Substitutions at the interface of an antibody Fv and RsfS

The target is the ribosomal silencing factor RsfS: MAIQPEQIAREAAAALDAKQAEDIRIYDVRGVSNLTDVTIVATGTSGPHLKALISEVQRRMKDLGVASYRTSGTPDSGWVVVDYVHVVVHVFSPEARDYYAIEKLWATATVIPLPQF

The starting antibody Fv is: VH: EVQLVESGAEVKKPGSSVKVSCKASGGTFSSSIFSWVRQAPGQGLEWMGRIALFIDTTRYAQKFQGRVTITADESTSTAYMELSSLRSEDTAVYYCARAVRLGGRNIPGYWGQGTTVTVSS VL: QSALTQPASVSGSLGQSVTISCTGTSSNVGRYNSVSWYQQHPGKAPNLMIYDSYRLSGVSNRFSGSKSGNTASLTISGLQAEDEADYYCSSRAGVQGLVFGGGTKLTVL

Folding the sequences together gives this model.
Amino acid sequence: MAIQPEQIAREAAAALDAKQAEDIRIYDVRGVSNLTDVTIVATGTSGPHLKALISEVQRRMKDLGVASYRTSGTPDSGWVVVDYVHVVVHVFSPEARDYYAIEKLWATATVIPLPQF
Amino acid sequence: EVQLVESGAEVKKPGSSVKVSCKASGGTFSSSIFSWVRQAPGQGLEWMGRIALFIDTTRYAQKFQGRVTITADESTSTAYMELSSLRSEDTAVYYCARAVRLGGRNIPGYWGQGTTVTVSS
Amino acid sequence: QSALTQPASVSGSLGQSVTISCTGTSSNVGRYNSVSWYQQHPGKAPNLMIYDSYRLSGVSNRFSGSKSGNTASLTISGLQAEDEADYYCSSRAGVQGLVFGGGTKLTVL
């Protein structure tokens, strides 16, 4: 049975929230990007924090039976991407998030409200 | 529920230091973020800094860098703010605030009653 | 750190509406950031009321938050005497910092 992008996104956001990521945002990029359906962006405040955020996302996705297609970047670089095909998770240092400003690519995308945890 | 009780009012001389305590109850102390915010008489709110216990980090507003130290003691569930080299313009009510988690951010949400610190000669 | 600009005071009559503005930059107010609103009665600690358009539990639906460009707005409809207070907006400042606006004194006539 296929798990919907919305459920993947909710669980990824919950993982990030449980490890106290800053500025979690969820974008519905259908009709804005042809690469994926949902993009999640969050900020970690240190290399160890970035690592903890990614590990918790991966742990919860594994529990859901959702395998990542690809992981790119490193905590030391300040930008890590975990690609679940229909949901892509970006975790940034504050400096990298401001510098790369990739959210401007989704200026017309719908922001999906973060669920209360 | 979550409650924050701050230490009592202080009267201090210029050049001295003050250490305000903030006893927390409710919630999980080790995963908490505490901010310190002051308010001079008739003035607005001024953020001084925060401690994030989960990742053991502190951050201070530039204005207070070098004079403020924010710490916490998990065994007593108490956060502390120490301000040194006091001046008369440091006279204010000092609030501790525990973050609530809203919309993927940590926002000061639960506040102590405030501690009045008066700096006078 | 970035300043948030609020009017020093606003006033309104009982039963009417008032809007309090909070103007910053795209880096602290704008599509990619969130603004919080606090109410403070004299002698009391600030009380978190609104996060963006989200009312906290127990906050009257007469209070609403909105944002356009680099300006956030708090609108209070059906003004009541107890709404007379100071109101502060807040957003992030830098990496992990926070900033408050200068505050707005609301007088209910």

Numbering runs sequentially along each chain, and binder residues carry the prefix VH or VL. At the start, VH meets the target from helical D17 through the Q20 to D23 loop, while VL reaches R25, P94, D98 and the stretch from E103 to A109. Every structure and binding verdict here comes from computation rather than experiment.

Problem: The starting design is our first lead. In CDR-H3, VH R101 forms a salt bridge with target D17, lies against D17 and Q20, and hydrogen-bonds to the A21 backbone. How does VH R101Y stack up against it?

Solution: Behind it in predicted binding, with no reliable pose. Tyrosine has no positive charge to offer D17, which probably matters.

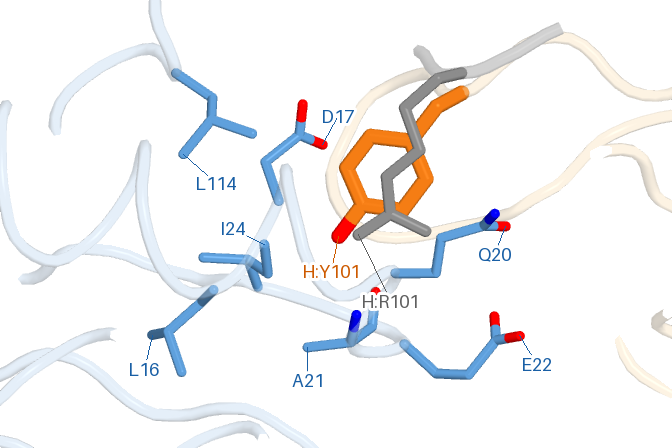
VH R101Y laid onto the lead's pose near target D17, Q20 and A21, with the old side chain gray, the new orange and target residues blue. Only one of the repeated predictions is pictured each time, with dashes for its possible hydrogen bonds; the description keeps to bonds found in a majority of the models.

Problem: VL G94, in CDR-L3, makes no steady target contact. Would you expect VL G94I to destabilise the complex?

Solution: Yes, the complex is predicted to be less stable. The candidate cannot be placed confidently, so contacts do not explain why.

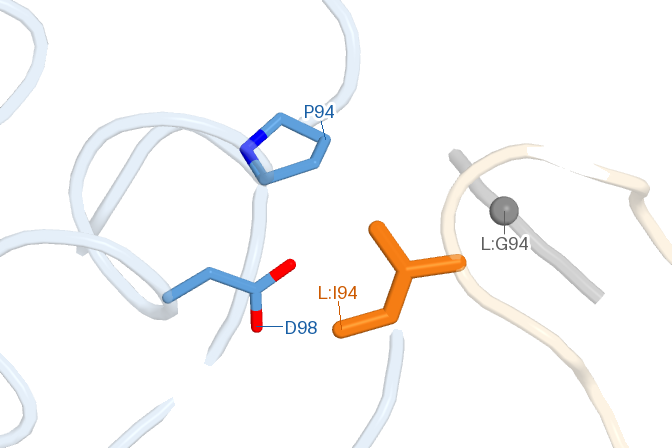
VL G94I laid onto the lead's pose beside target P94 and D98.

Problem: VL R31, in CDR-L1, hydrogen-bonds to the backbone of target W106, A107 and A109 and rests against A107. Would VL R31G strengthen the grip?

Solution: No, the predicted grip weakens, and no clear pose emerges. Removing the side chain presumably removes those bonds.

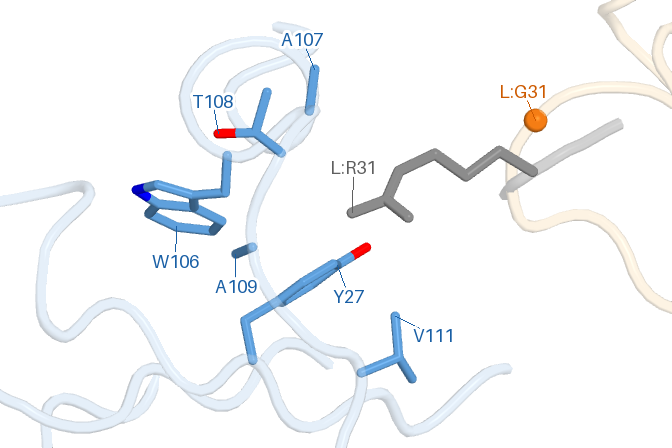
VL R31G laid onto the lead's pose near target W106, A107 and A109.

Problem: VH R101T puts a small polar residue in place of the arginine paired with target D17. How does this candidate compare with the current lead?

Solution: It trails in computed binding, and its placement is uncertain. Threonine is uncharged and probably too short to span D17 and A21.

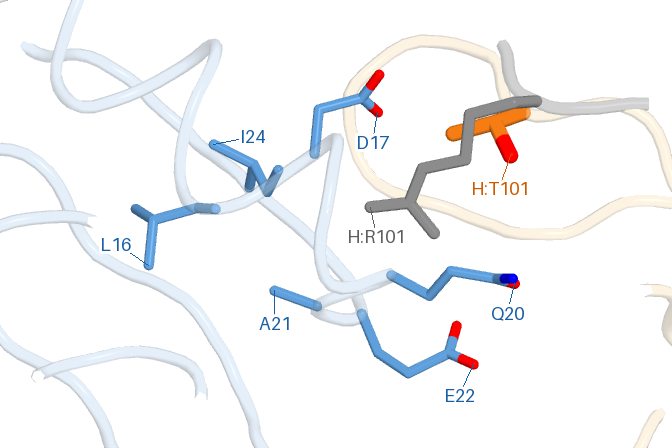
VH R101T laid onto the lead's pose near target D17, Q20 and A21.

Problem: VL R31T offers a hydroxyl instead of the arginine that reaches the backbone of target W106, A107 and A109. Is the complex destabilised?

Solution: Yes, according to the prediction, which gives no dependable pose. Like glycine, threonine likely cannot replace a long side chain with several hydrogen-bond donors.

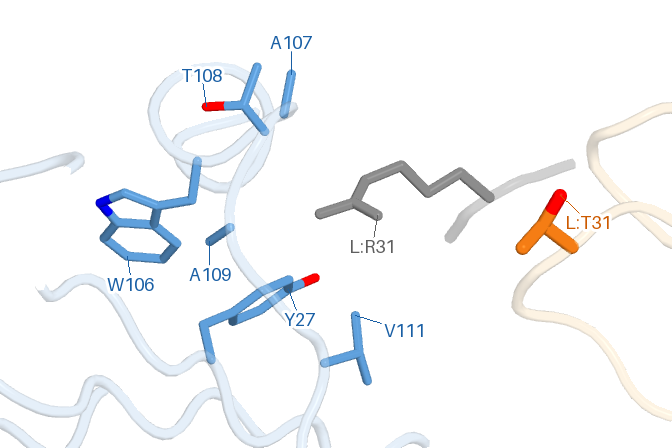
VL R31T beside target W106, A107 and A109.

Problem: Neither VH A52, in CDR-H2, nor VL G94 touches the target steadily. Would VH A52Y + VL G94I tighten the binder's hold?

Solution: Yes, predicted binding strengthens greatly, and this candidate becomes the current lead. VH Y52 hydrogen-bonds to target E22 and lies against E22 and T45, while VL I94 meets P94, R97 and D98. VH I33 now touches Q20, VH I55 reaches P48 and VH T57 hydrogen-bonds to S46, although VL V95 leaves P94 and VL Q96 leaves T45.

Since VL G94I alone does worse, the tyrosine may seat the Fv in a way that accommodates the isoleucine. Without VH A52Y on its own, we cannot divide the credit.

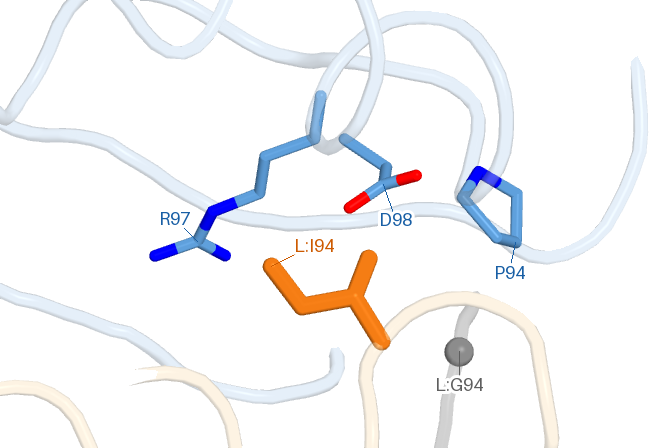
VL G94I beside target P94, R97 and D98, with the old binder laid onto the new pose.

Problem: In this lead, VH R101 keeps its contacts and also bonds to the backbone of target Q20. How does VH R101Y stack up now?

Solution: Far behind in predicted binding, without a trustworthy pose. The added contacts elsewhere apparently cannot make up for the arginine.

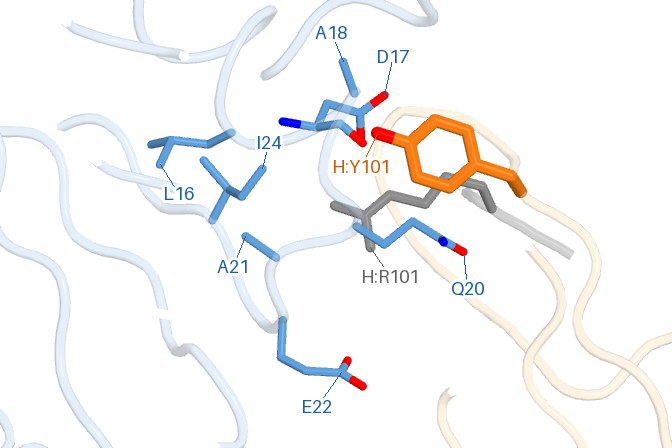
VH R101Y laid onto the current lead's pose near target D17, Q20 and A21.

Problem: VH I33, in CDR-H1, sits against target Q20. Would you expect VH I33L to destabilise the complex?

Solution: Yes, computed stability falls sharply, and the pose is unresolved. Leucine matches isoleucine in size but branches farther from the backbone, so shape may be the difficulty.

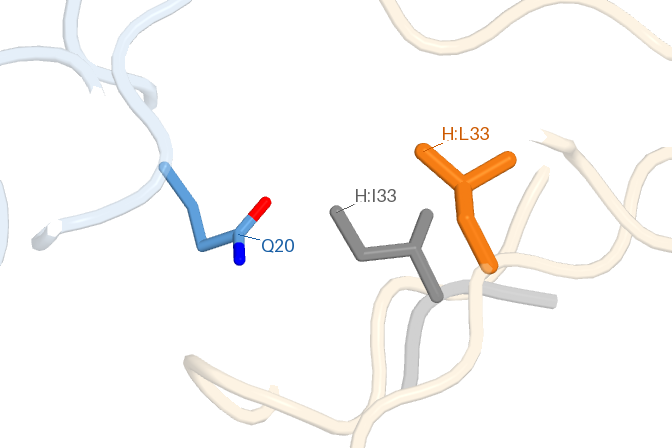
VH I33L beside target Q20.

Problem: VH Y52 engages target E22 and T45, and the backbone of VL N33, in CDR-L1, hydrogen-bonds to target R25. Would VH Y52T + VL N33F improve the grip?

Solution: No, the modelled grip is much weaker, with no convincing placement. Losing the tyrosine ring, crowding CDR-L1, or both could be responsible.

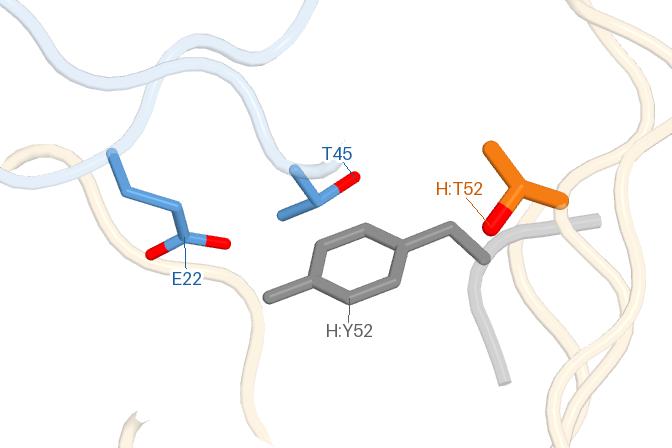
VH Y52T beside target E22 and T45.

Problem: VH I33V trims one carbon from the side chain touching target Q20. Where does this candidate stand against the current lead?

Solution: Ahead of it in predicted binding, so the substitution is carried forward. VH V33 only grazes Q20. VH N106 gains a backbone hydrogen bond to target E22, while VL Y32 loses its own to R25. Unlike leucine, valine keeps the branch next to the backbone, and its smaller size may let CDR-H3 settle against the target.

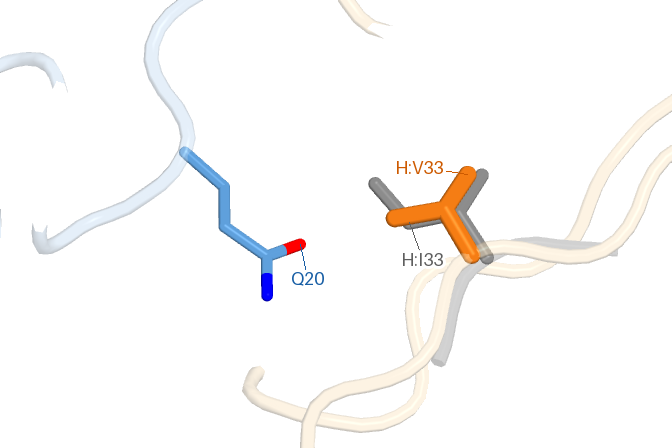
VH I33V beside target Q20.

Problem: VH Y52N puts a small amide where tyrosine bonds to target E22 and covers E22 and T45. Does that destabilise the complex?

Solution: Yes, the predicted loss is large. VH N52 merely brushes Q20, and the neighbouring contacts shift. VH F54 and VH N106 pick up Q20 and VH I55 picks up T45, but VH S31 loses its bond to Q20, VH I55 leaves P48 and VH T57 leaves T45. This single substitution suggests that the tyrosine's reach and ring really do support the lead.

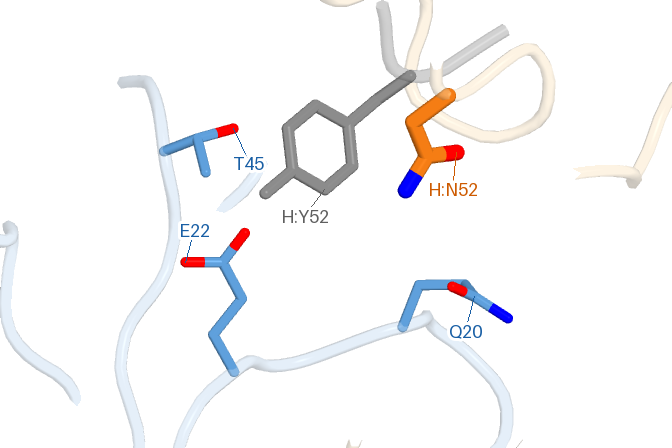
VH Y52N among target Q20, E22 and T45.

Problem: VH R101 still pairs with target D17 and bonds to the Q20 and A21 backbone. Would VH R101H strengthen binding?

Solution: No, binding is predicted to be far weaker, and no firm pose is found. Histidine is shorter and mostly neutral, so, like tyrosine and threonine, it probably cannot sustain the salt bridge.

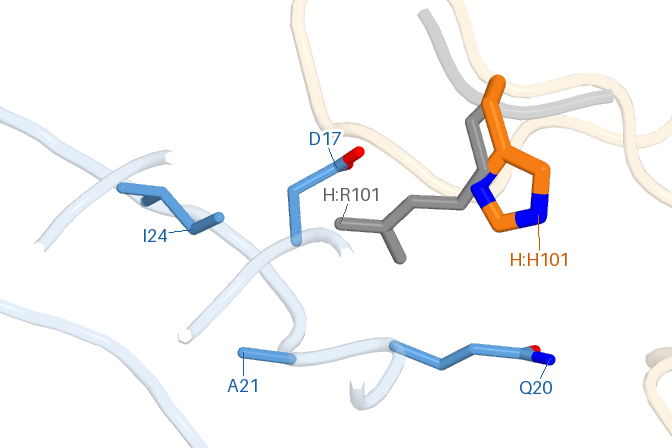
VH R101H near target D17, Q20, A21 and I24.

Problem: VH F54, in CDR-H2, leans on target K19, while VL Q96, in CDR-L3, now has no steady partner. How does VH F54Y + VL Q96T measure up to the current lead?

Solution: Far behind in computed binding. VH Y54 still meets K19, VL T96 reaches P94, and VL Y32 regains its backbone bond to R25 and touches Y27. Meanwhile, VH I55 loses its packing against P48, as does VL R31 against A107. These exchanges do not explain so large a drop, and neither substitution can be singled out.

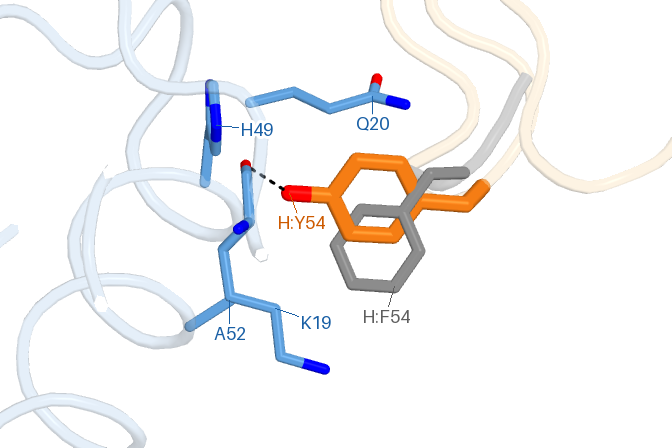
VH F54Y among target K19, Q20, H49 and A52.

Problem: VH G104, in CDR-H3, bonds backbone to backbone with target D23 and I24, and VL Y32, in CDR-L1, rests against target E103. Would you expect VH G104L + VL Y32F to destabilise the complex?

Solution: Yes, the prediction is a much less stable complex of uncertain geometry. Leucine may obstruct the close backbone approach that glycine allows, though the lost tyrosine hydroxyl could also contribute.

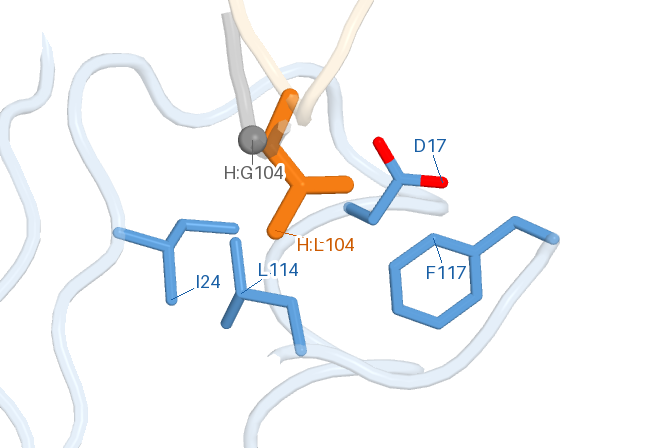
VH G104L near target D17, I24, L114 and F117.

The best design overall carries VH I33V + VH A52Y + VL G94I. Its interface is modelled with confidence, and its predicted binding is far better than the starting design's.

Its sequence is: VH: EVQLVESGAEVKKPGSSVKVSCKASGGTFSSSVFSWVRQAPGQGLEWMGRIYLFIDTTRYAQKFQGRVTITADESTSTAYMELSSLRSEDTAVYYCARAVRLGGRNIPGYWGQGTTVTVSS VL: QSALTQPASVSGSLGQSVTISCTGTSSNVGRYNSVSWYQQHPGKAPNLMIYDSYRLSGVSNRFSGSKSGNTASLTISGLQAEDEADYYCSSRAIVQGLVFGGGTKLTVL

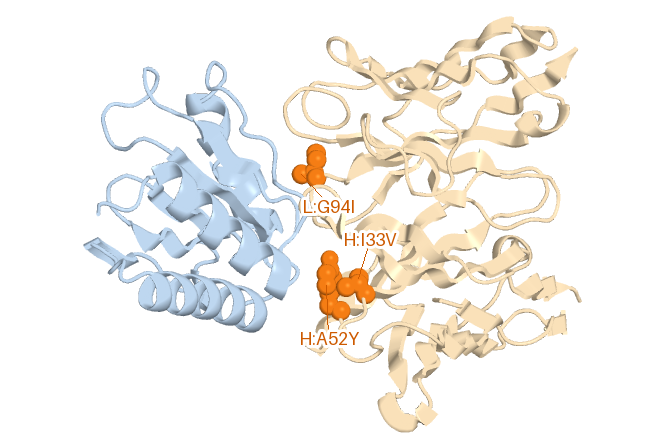
The whole final complex, with the target pale blue, the binder pale orange and the side chains that differ from the start as orange spheres.

What, then, does RsfS want from a binder? The predictions favor charge and hydrogen bonds along its acidic stretch from D17 to D23. VH R101 pairs with D17, VH R50 with E22 and VH R105 with D23, while VH G104 and VH N106 add backbone bonds. They also favor tyrosine at VH 52 against E22 and T45, accompanied by isoleucine at VL 94 against D98, a compact valine at VH 33 near Q20, and a long arginine at VL 31 for the target backbone around A107.

They disfavor shorter or neutral replacements for VH R101 and VL R31, leucine at VH 33, a small polar residue at VH 52, and VL G94I on its own. The substitutions at VH 54, VH 104, VL 32, VL 33 and VL 96 also call for caution, although the evidence against them comes only from pairs.